# Side-chain changes in a minibinder against a nucleotidyltransferase domain

An aspartate on a beta strand marks this site, setting a negative charge beside a patch of phenylalanines and leucines. It belongs to the target, a polymerase beta nucleotidyltransferase domain-containing protein from the Parcubacteria group.

Target sequence: MGKQEIKEKVREAIENSSFKNDIQKVSLFGSHLHETAKEDSDVDILVEFTPESHVGLLKYVEIQYTIEDHIQKKVDLLTPEGLSKFFRDKVINEAELIYER

Starting binder, a helical design of 69 residues: SAEEEALAIAREIAEIIAPYVREDPERAYRIVRVNYRLWARAGTDEVSRRLLAILRMMMEALRRIMRSQ

Backbone model:
Amino acid sequence: MGKQEIKEKVREAIENSSFKNDIQKVSLFGSHLHETAKEDSDVDILVEFTPESHVGLLKYVEIQYTIEDHIQKKVDLLTPEGLSKFFRDKVINEAELIYER
Amino acid sequence: SAEEEALAIAREIAEIIAPYVREDPERAYRIVRVNYRLWARAGTDEVSRRLLAILRMMMEALRRIMRSQ
């Protein structure tokens, strides 16, 4: 599955979901962005939630599993706060947009 | 020093994962793994080498927590 197919399927998963209104922005980063991913590589997804949303453990897991089920690949779902500050701005700037509210 | 810099970065990552270690160790593990891969791709200098070793130990510790749950 190539980069553009991954982005399309992730976008579809979010647009058809019950949680799209909690999401401000979703972007692709990491090895699938750079097309260096091995077949079994997890898909690295950066999610930004709206300031009004409250995404606890159960909803976070639901979001991850929904995306995984739709694309049939494991996902590393991170918020920007999960990135070390050494890379955070670079990752955000290089990431490719999948979905934006 | 390279050791001091590597420890400072590892400490930051440990603080990032602290809220998740008990309640969502899989999320804690993924956070460490993503940061590990970013550093592994970024450089081969002494700071990176020391940091990657620490992050591998953190991932192993988290895997043990996940198995115990």
């Amino acid at each position: 599955m190539g980069k553009q197919e991954i982005k399309e399927k992730v976008r579809e998963a979010i647009e058809n979901s019950s949680f799209k209104n909690d999401i401000q922005k979703v972007s692709l980063f990491g090895s699938h962005l750079h097309e260096t991913a091995k077949e079994d590589s997890d898909v690295d997804i950066l999610v930004e939630f709206t300031p009004e949303s409250h995404v606890g453990l159960l909803k976070y897991v639901e979001i991850q599993y929904t995306i995984e089920d739709h694309i049939q690949k494991k996902v590393d779902l991170l918020t920007p706060e999960g990135l070390s500050k050494f890379f955070r701005d670079k990752v955000i700037n290089e990431a490719e947009l999948i979905y934006e509210r | 020093s390279a050791e001091e810099e590597a420890l400072a970065i590892a400490r930051e990552i440990a603080e990032i994962i602290a809220p998740y270690v008990r309640e969502d160790p899989e999320r804690a593990y993924r956070i460490v793994r993503v940061n590990y891969r970013l550093w592994a791709r970024a450089g081969t200098d002494e700071v990176s080498r020391r940091l990657l070793a620490i992050l591998r130990m953190m991932m192993e510790a988290l895997r043990r927590i996940m198995r115990s749950q």

That aspartate, target Asp76, faces the binder's second helix. Every structure here is predicted, and every effect comes from comparing computed interfaces rather than from measurement. Each candidate alters the working design, the best binder so far, and is judged against it.

1. The first candidate is p.Arg37His + p.Leu38Arg. In helix 2, Arg37 forms salt bridges with target Asp44 and Asp76, while Leu38 rests against target Phe87 and Val91. The pair appears severely detrimental to predicted binding. No reliable pose emerges. Lost charge pairing and a charge pushed into a hydrophobic patch are both plausible causes.

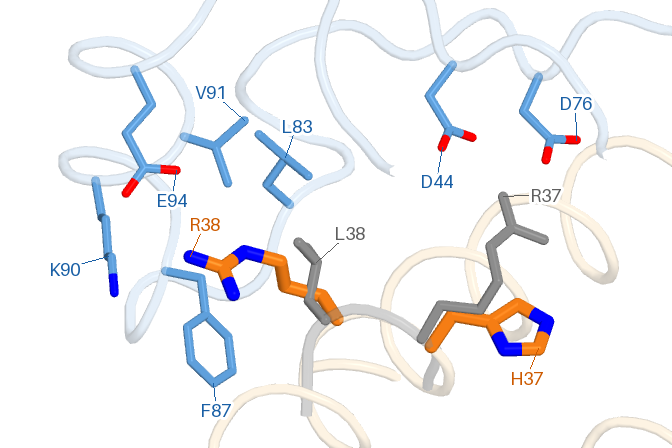
The changes p.Arg37His + p.Leu38Arg, with old side chains gray, new ones orange, and target residues, including Asp44, Asp76, Phe87 and Val91, blue. Dashes in these pictures mark polar contacts in a single prediction; a bond that most other predictions lack is treated as absent in the text.

2. In p.Arg33Lys, the helix 2 arginine being replaced pairs with target Asp42 and Asp76. Predicted binding strength seems far higher than for the working design, and the change is carried forward. Lys33 makes the same salt bridges, so the contacts alone do not explain the gain. Its compact charged tip may fit between the aspartates better.

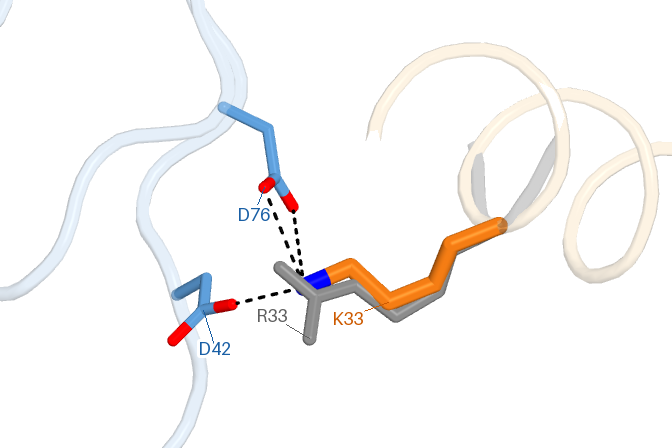
The change p.Arg33Lys beside target Asp42 and Asp76.

3. Further along helix 2, p.Arg41Gln + p.Ala42Met replaces residues touching target His34 and Phe87, respectively. What it produces in the prediction is essentially unaltered binding, and the working design stands. Gln41 has no lasting contact, while Met42 reaches target Phe86 as well as Phe87. A loss and a gain may cancel, or neither may matter much.

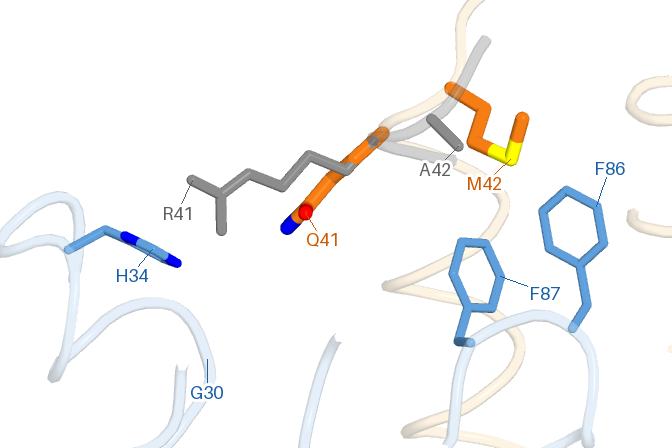
The changes p.Arg41Gln + p.Ala42Met near target His34, Phe86 and Phe87.

4. Next comes p.Glu23Pro + p.Leu38Phe. Glu23, in helix 1, grazes target Leu57, and Leu38 meets target Phe87 and Val91. This candidate's modelled binding greatly underperforms the working design. Pro23 settles against Leu57, and Phe38 adds target Phe29 to its partners. More contact need not mean a better fit: the ring may crowd the patch, or proline may distort its helix.

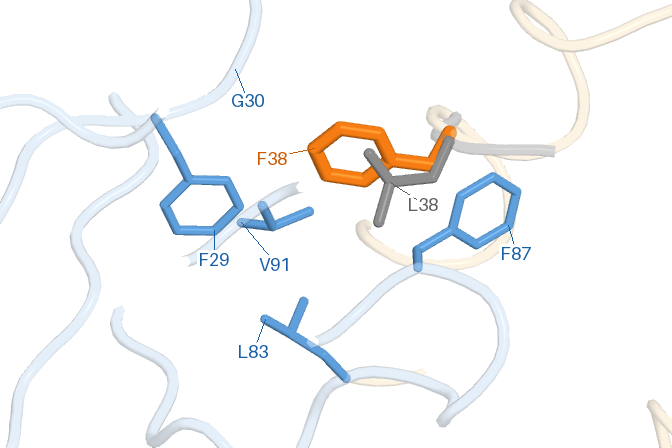
The change p.Leu38Phe among target Phe29, Phe87 and Val91.

5. The change p.Ala42Ile enlarges a small side chain lying against target Phe87. It appears inconsequential for predicted binding and is not kept. Like methionine, isoleucine touches both Phe86 and Phe87 of the target, suggesting that extra hydrophobic bulk here is tolerated but earns little.

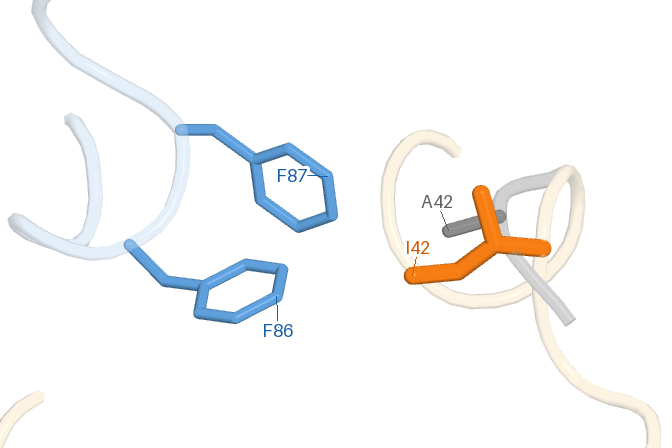
The change p.Ala42Ile beside target Phe86 and Phe87.

6. In the loop between helices 1 and 2, p.Asp24Asn neutralizes a residue that contacts target Leu57. Computed binding strength seems far lower than for the working design. Asn24 keeps that contact, and binder Arg30 even gains salt bridges to target Asp42 and Asp76. These contacts leave the drop unexplained.

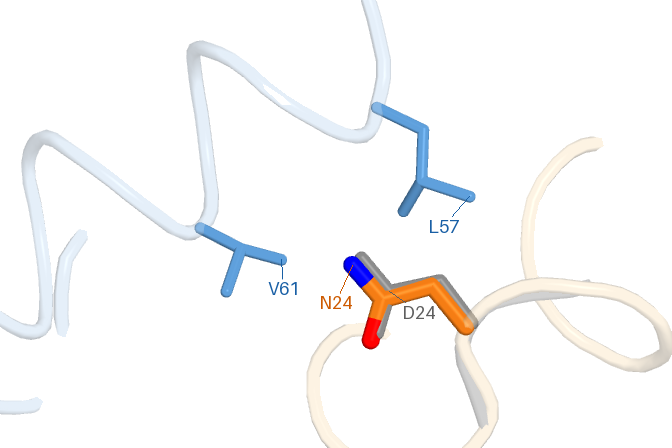
The change p.Asp24Asn near target Leu57 and Val61.

7. Helix 1 carries p.Glu12Lys + p.Ile16Lys. Glu12 hydrogen-bonds to target Ser84 and the backbone of target Lys85, while Ile16 covers target Gly82. What the pair produces is much weaker predicted binding. The complex has no dependable pose, though one can infer that added positive charge suits a lysine-bearing target loop poorly.

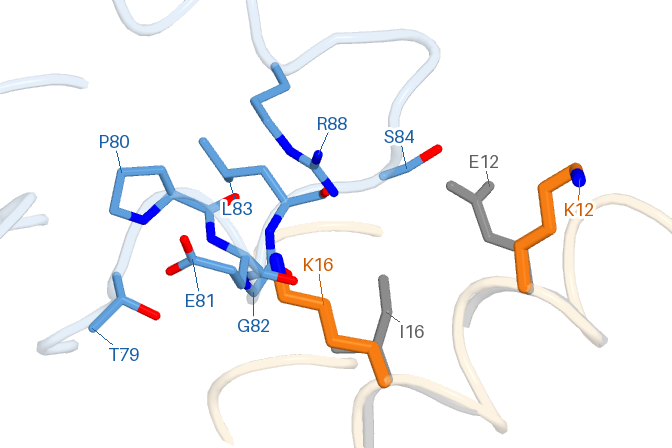
The changes p.Glu12Lys + p.Ile16Lys, laid onto the earlier design's pose, near target Gly82, Ser84 and Arg88.

8. With p.Glu12Trp + p.Glu23Phe, aromatic rings replace the glutamate bonded to target Ser84 and Lys85 and the one skimming target Leu57. Modelled binding falls far short of the working design. Trp12 lies against its old partners without the hydrogen bonds, Phe23 remains peripheral, and binder Asn35 gains a bond to Ser84. The bonds lost at position 12 are a likely cause, although this pair cannot isolate it.

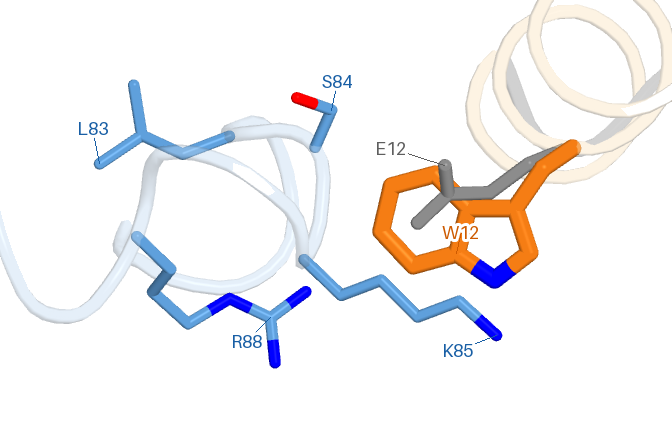
The change p.Glu12Trp beside target Ser84, Lys85 and Arg88.

9. In helix 3, p.Ile65Met replaces a residue with no persistent target contact. It appears to make little difference to predicted binding and is set aside. Met65 also stays clear of the target, consistent with a mild hydrophobic swap away from the interface.

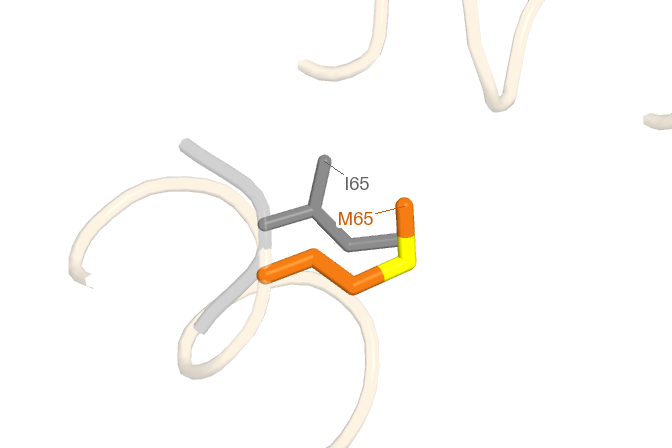
The change p.Ile65Met, with no target residue close enough to draw.

10. Now p.Glu12Lys is tried alone, replacing the hydrogen-bonding partner of target Ser84 and Lys85. Predicted binding strength seems far below that of the working design. Lys12 makes no stable contact, probably because it cannot accept hydrogen bonds and carries the same charge as Lys85. This change suffices for a large loss without any at position 16.

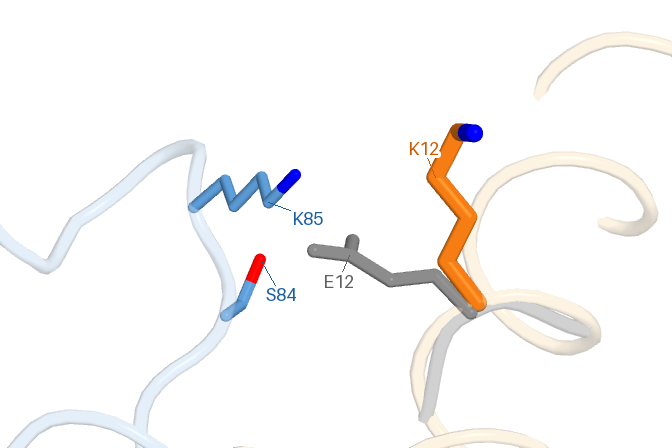
The change p.Glu12Lys near target Ser84 and Lys85.

11. The candidate p.Arg50Leu + p.Leu51Ala alters helix 3 neighbors, neither in regular contact with the target. What it produces is tighter predicted binding, and both changes join Lys33 in the working design. The new residues also stay off the target. Elsewhere, binder Ile13 now meets target Ser84, and binder Glu26 and Arg30 hydrogen-bond to target Tyr65 and Gln64, respectively. The helices may have settled differently, but neither change can be credited alone.

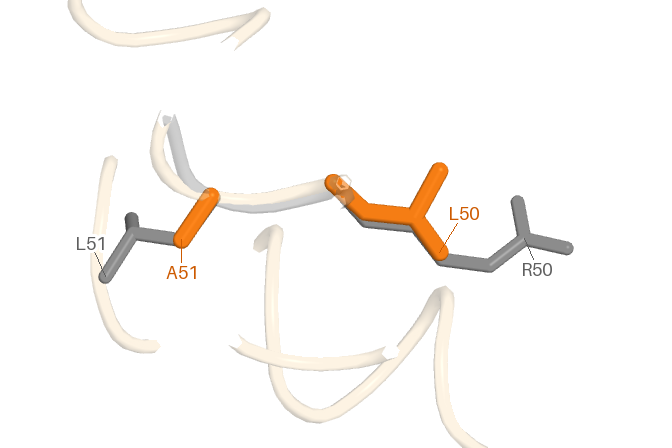
The changes p.Arg50Leu + p.Leu51Ala, with no target residue within drawing range.

12. Back in helix 2 is p.Arg27Tyr + p.Asn35His. Arg27 leans on target Tyr60, and Asn35 hydrogen-bonds to the target backbone at Gly82 and Ser84. Computed binding underperforms the working design by a wide margin. Tyr27 keeps its partner, while His35 retains the Ser84 bond, loses the Gly82 bond and touches target Leu83. Binder Ile13, Glu26 and Arg30 also lose contacts, so either ring may be displacing the binder.

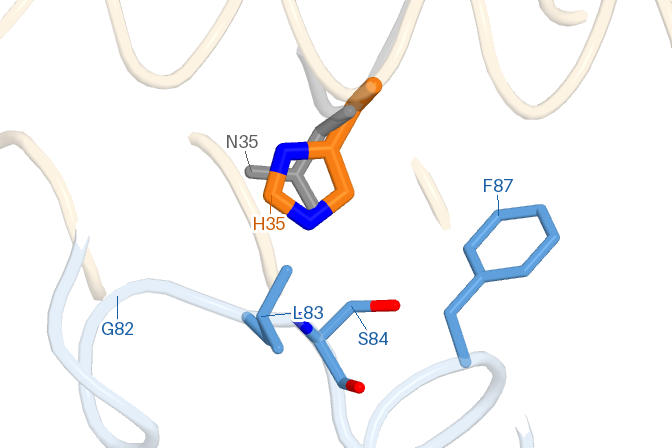
The change p.Asn35His beside target Gly82, Leu83 and Ser84.

13. The change p.Glu12Asp shortens the side chain bonded to target Ser84 and the Lys85 backbone. It appears detrimental to predicted binding, though less so than lysine. Asp12 keeps both bonds and touches target Lys85 and Phe86. Binder Ile9 and Arg41 gain contacts, but binder Ile13 and Glu26 lose theirs. The shorter reach may pull the binder into a less favorable position.

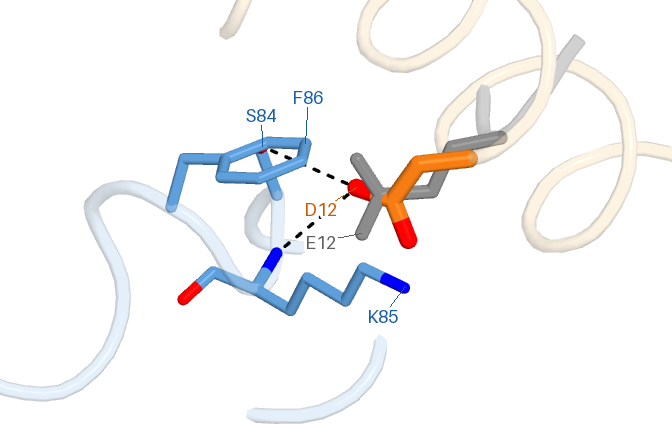
The change p.Glu12Asp beside target Ser84, Lys85 and Phe86.

14. In p.Asp24Asn + p.Met59Leu, the loop residue touching target Leu57 changes along with a helix 3 residue outside the interface. Predicted binding strength seems about level with the working design, which stays. Asn24 still meets Leu57, Leu59 finds no partner, and binder Arg30 slips off target Asp76. The penalty of candidate 6 is absent, perhaps owing to Leu59 or the changes adopted since.

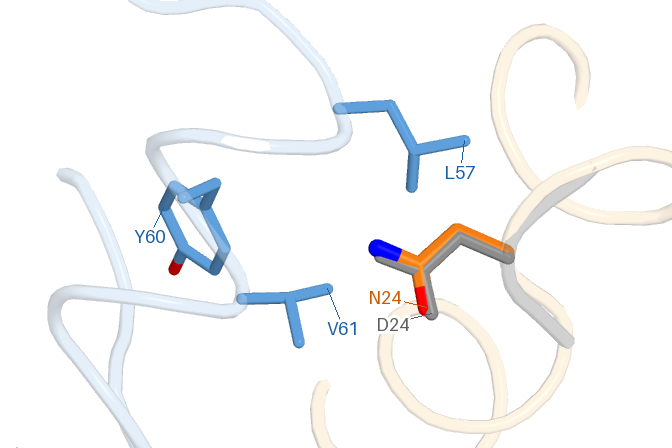
The change p.Asp24Asn near target Leu57, Tyr60 and Val61.

15. With p.Leu38Ser, a small polar residue replaces the leucine nestled against target Phe87 and Val91. What this produces is far weaker modelled binding. Ser38 reaches only Phe87, and binder Glu26 and Arg30 lose their hydrogen bonds. Together with candidates 1 and 4, this suggests that the patch suits a medium-sized hydrophobic side chain.

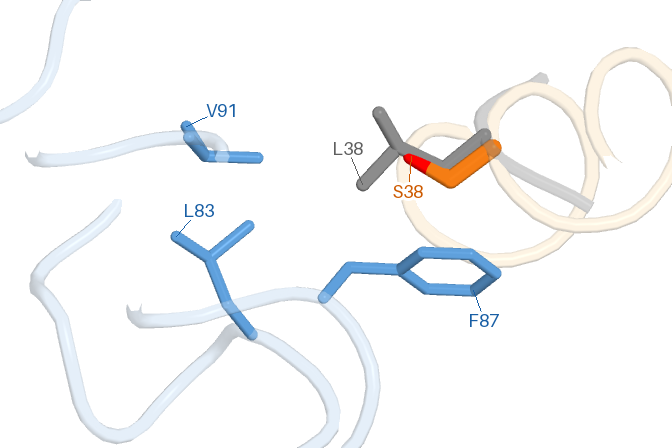
The change p.Leu38Ser beside target Leu83, Phe87 and Val91.

16. The candidate p.Ile16Arg + p.Glu26Ile replaces the helix 1 residue covering target Gly82 and the helix 2 residue bonded to target Tyr65. Its predicted binding trails far behind the working design. Arg16 bonds to the target backbone at Glu81 and Leu83 but sits near target Arg88, and Ile26 loses Tyr65. Binder Ile13 leaves target Ser84, while binder Arg30 gains salt bridges to target Glu68 and Asp76. Repulsion between Arg16 and Arg88, or the lost contacts, may outweigh the gains.

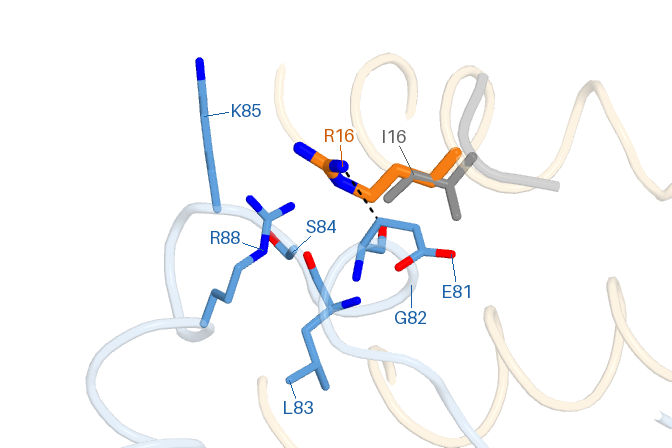
The change p.Ile16Arg near target Glu81, Gly82, Leu83 and Arg88.

17. In p.Glu23Lys + p.Asn35Ser, the outgoing glutamate brushes target Leu57, and the asparagine bonds to the target backbone at Gly82 and Ser84. The pair appears strongly detrimental to predicted binding. Lys23 remains marginal, and Ser35 holds no lasting contact. Serine is probably too short to bridge the loop, though the charge reversal may contribute.

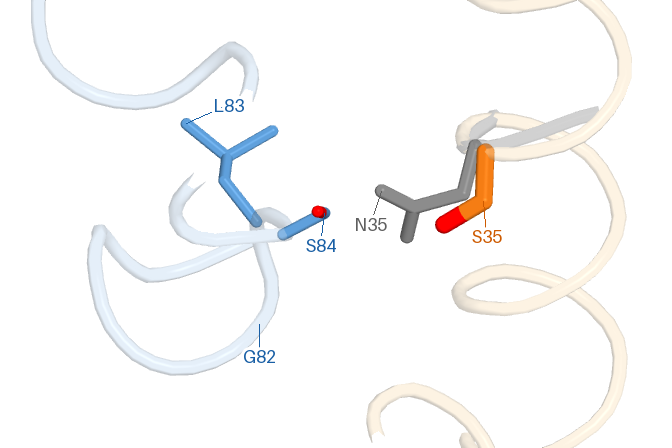
The change p.Asn35Ser near target Gly82, Leu83 and Ser84.

The best design overall is candidate 11, which carries p.Arg33Lys + p.Arg50Leu + p.Leu51Ala. It is predicted to bind far better than the starting design, through a confidently modelled interface.

Final sequence: SAEEEALAIAREIAEIIAPYVREDPERAYRIVKVNYRLWARAGTDEVSRLALAILRMMMEALRRIMRSQ

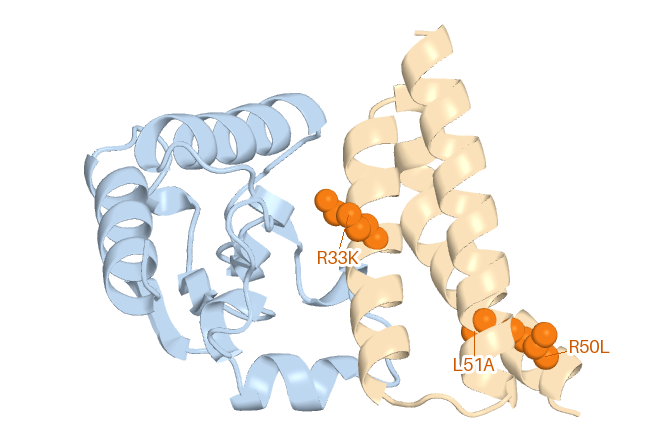
The final complex, with the target pale blue, the binder pale orange, and side chains that differ from the start as orange spheres.

The predictions favor a binder whose second helix answers both the acidic and the hydrophobic parts of the site. Binder Lys33 and Arg37 supply positive charge around target Asp76, with lysine preferred to arginine at 33. Binder Val34, Leu38 and Trp39 cover the hydrophobic surface around target Phe29, Phe86, Phe87 and Val91, and extra bulk at binder position 42 adds little.

Along the target loop from Gly82 to Lys85, the favored binder residues are glutamate at 12 and asparagine at 35, for hydrogen bonds at a suitable reach, and uncharged isoleucine at 16. Away from the interface, binder Leu50 and Ala51 are favored as a pair. The predictions argue against a positive or shortened side chain at 12 and a small polar one at 38. Less certainly, since the evidence comes from paired changes, they also disfavor positive charge at 16, a large or charged residue at 38, and replacing binder Asn35 or Arg37.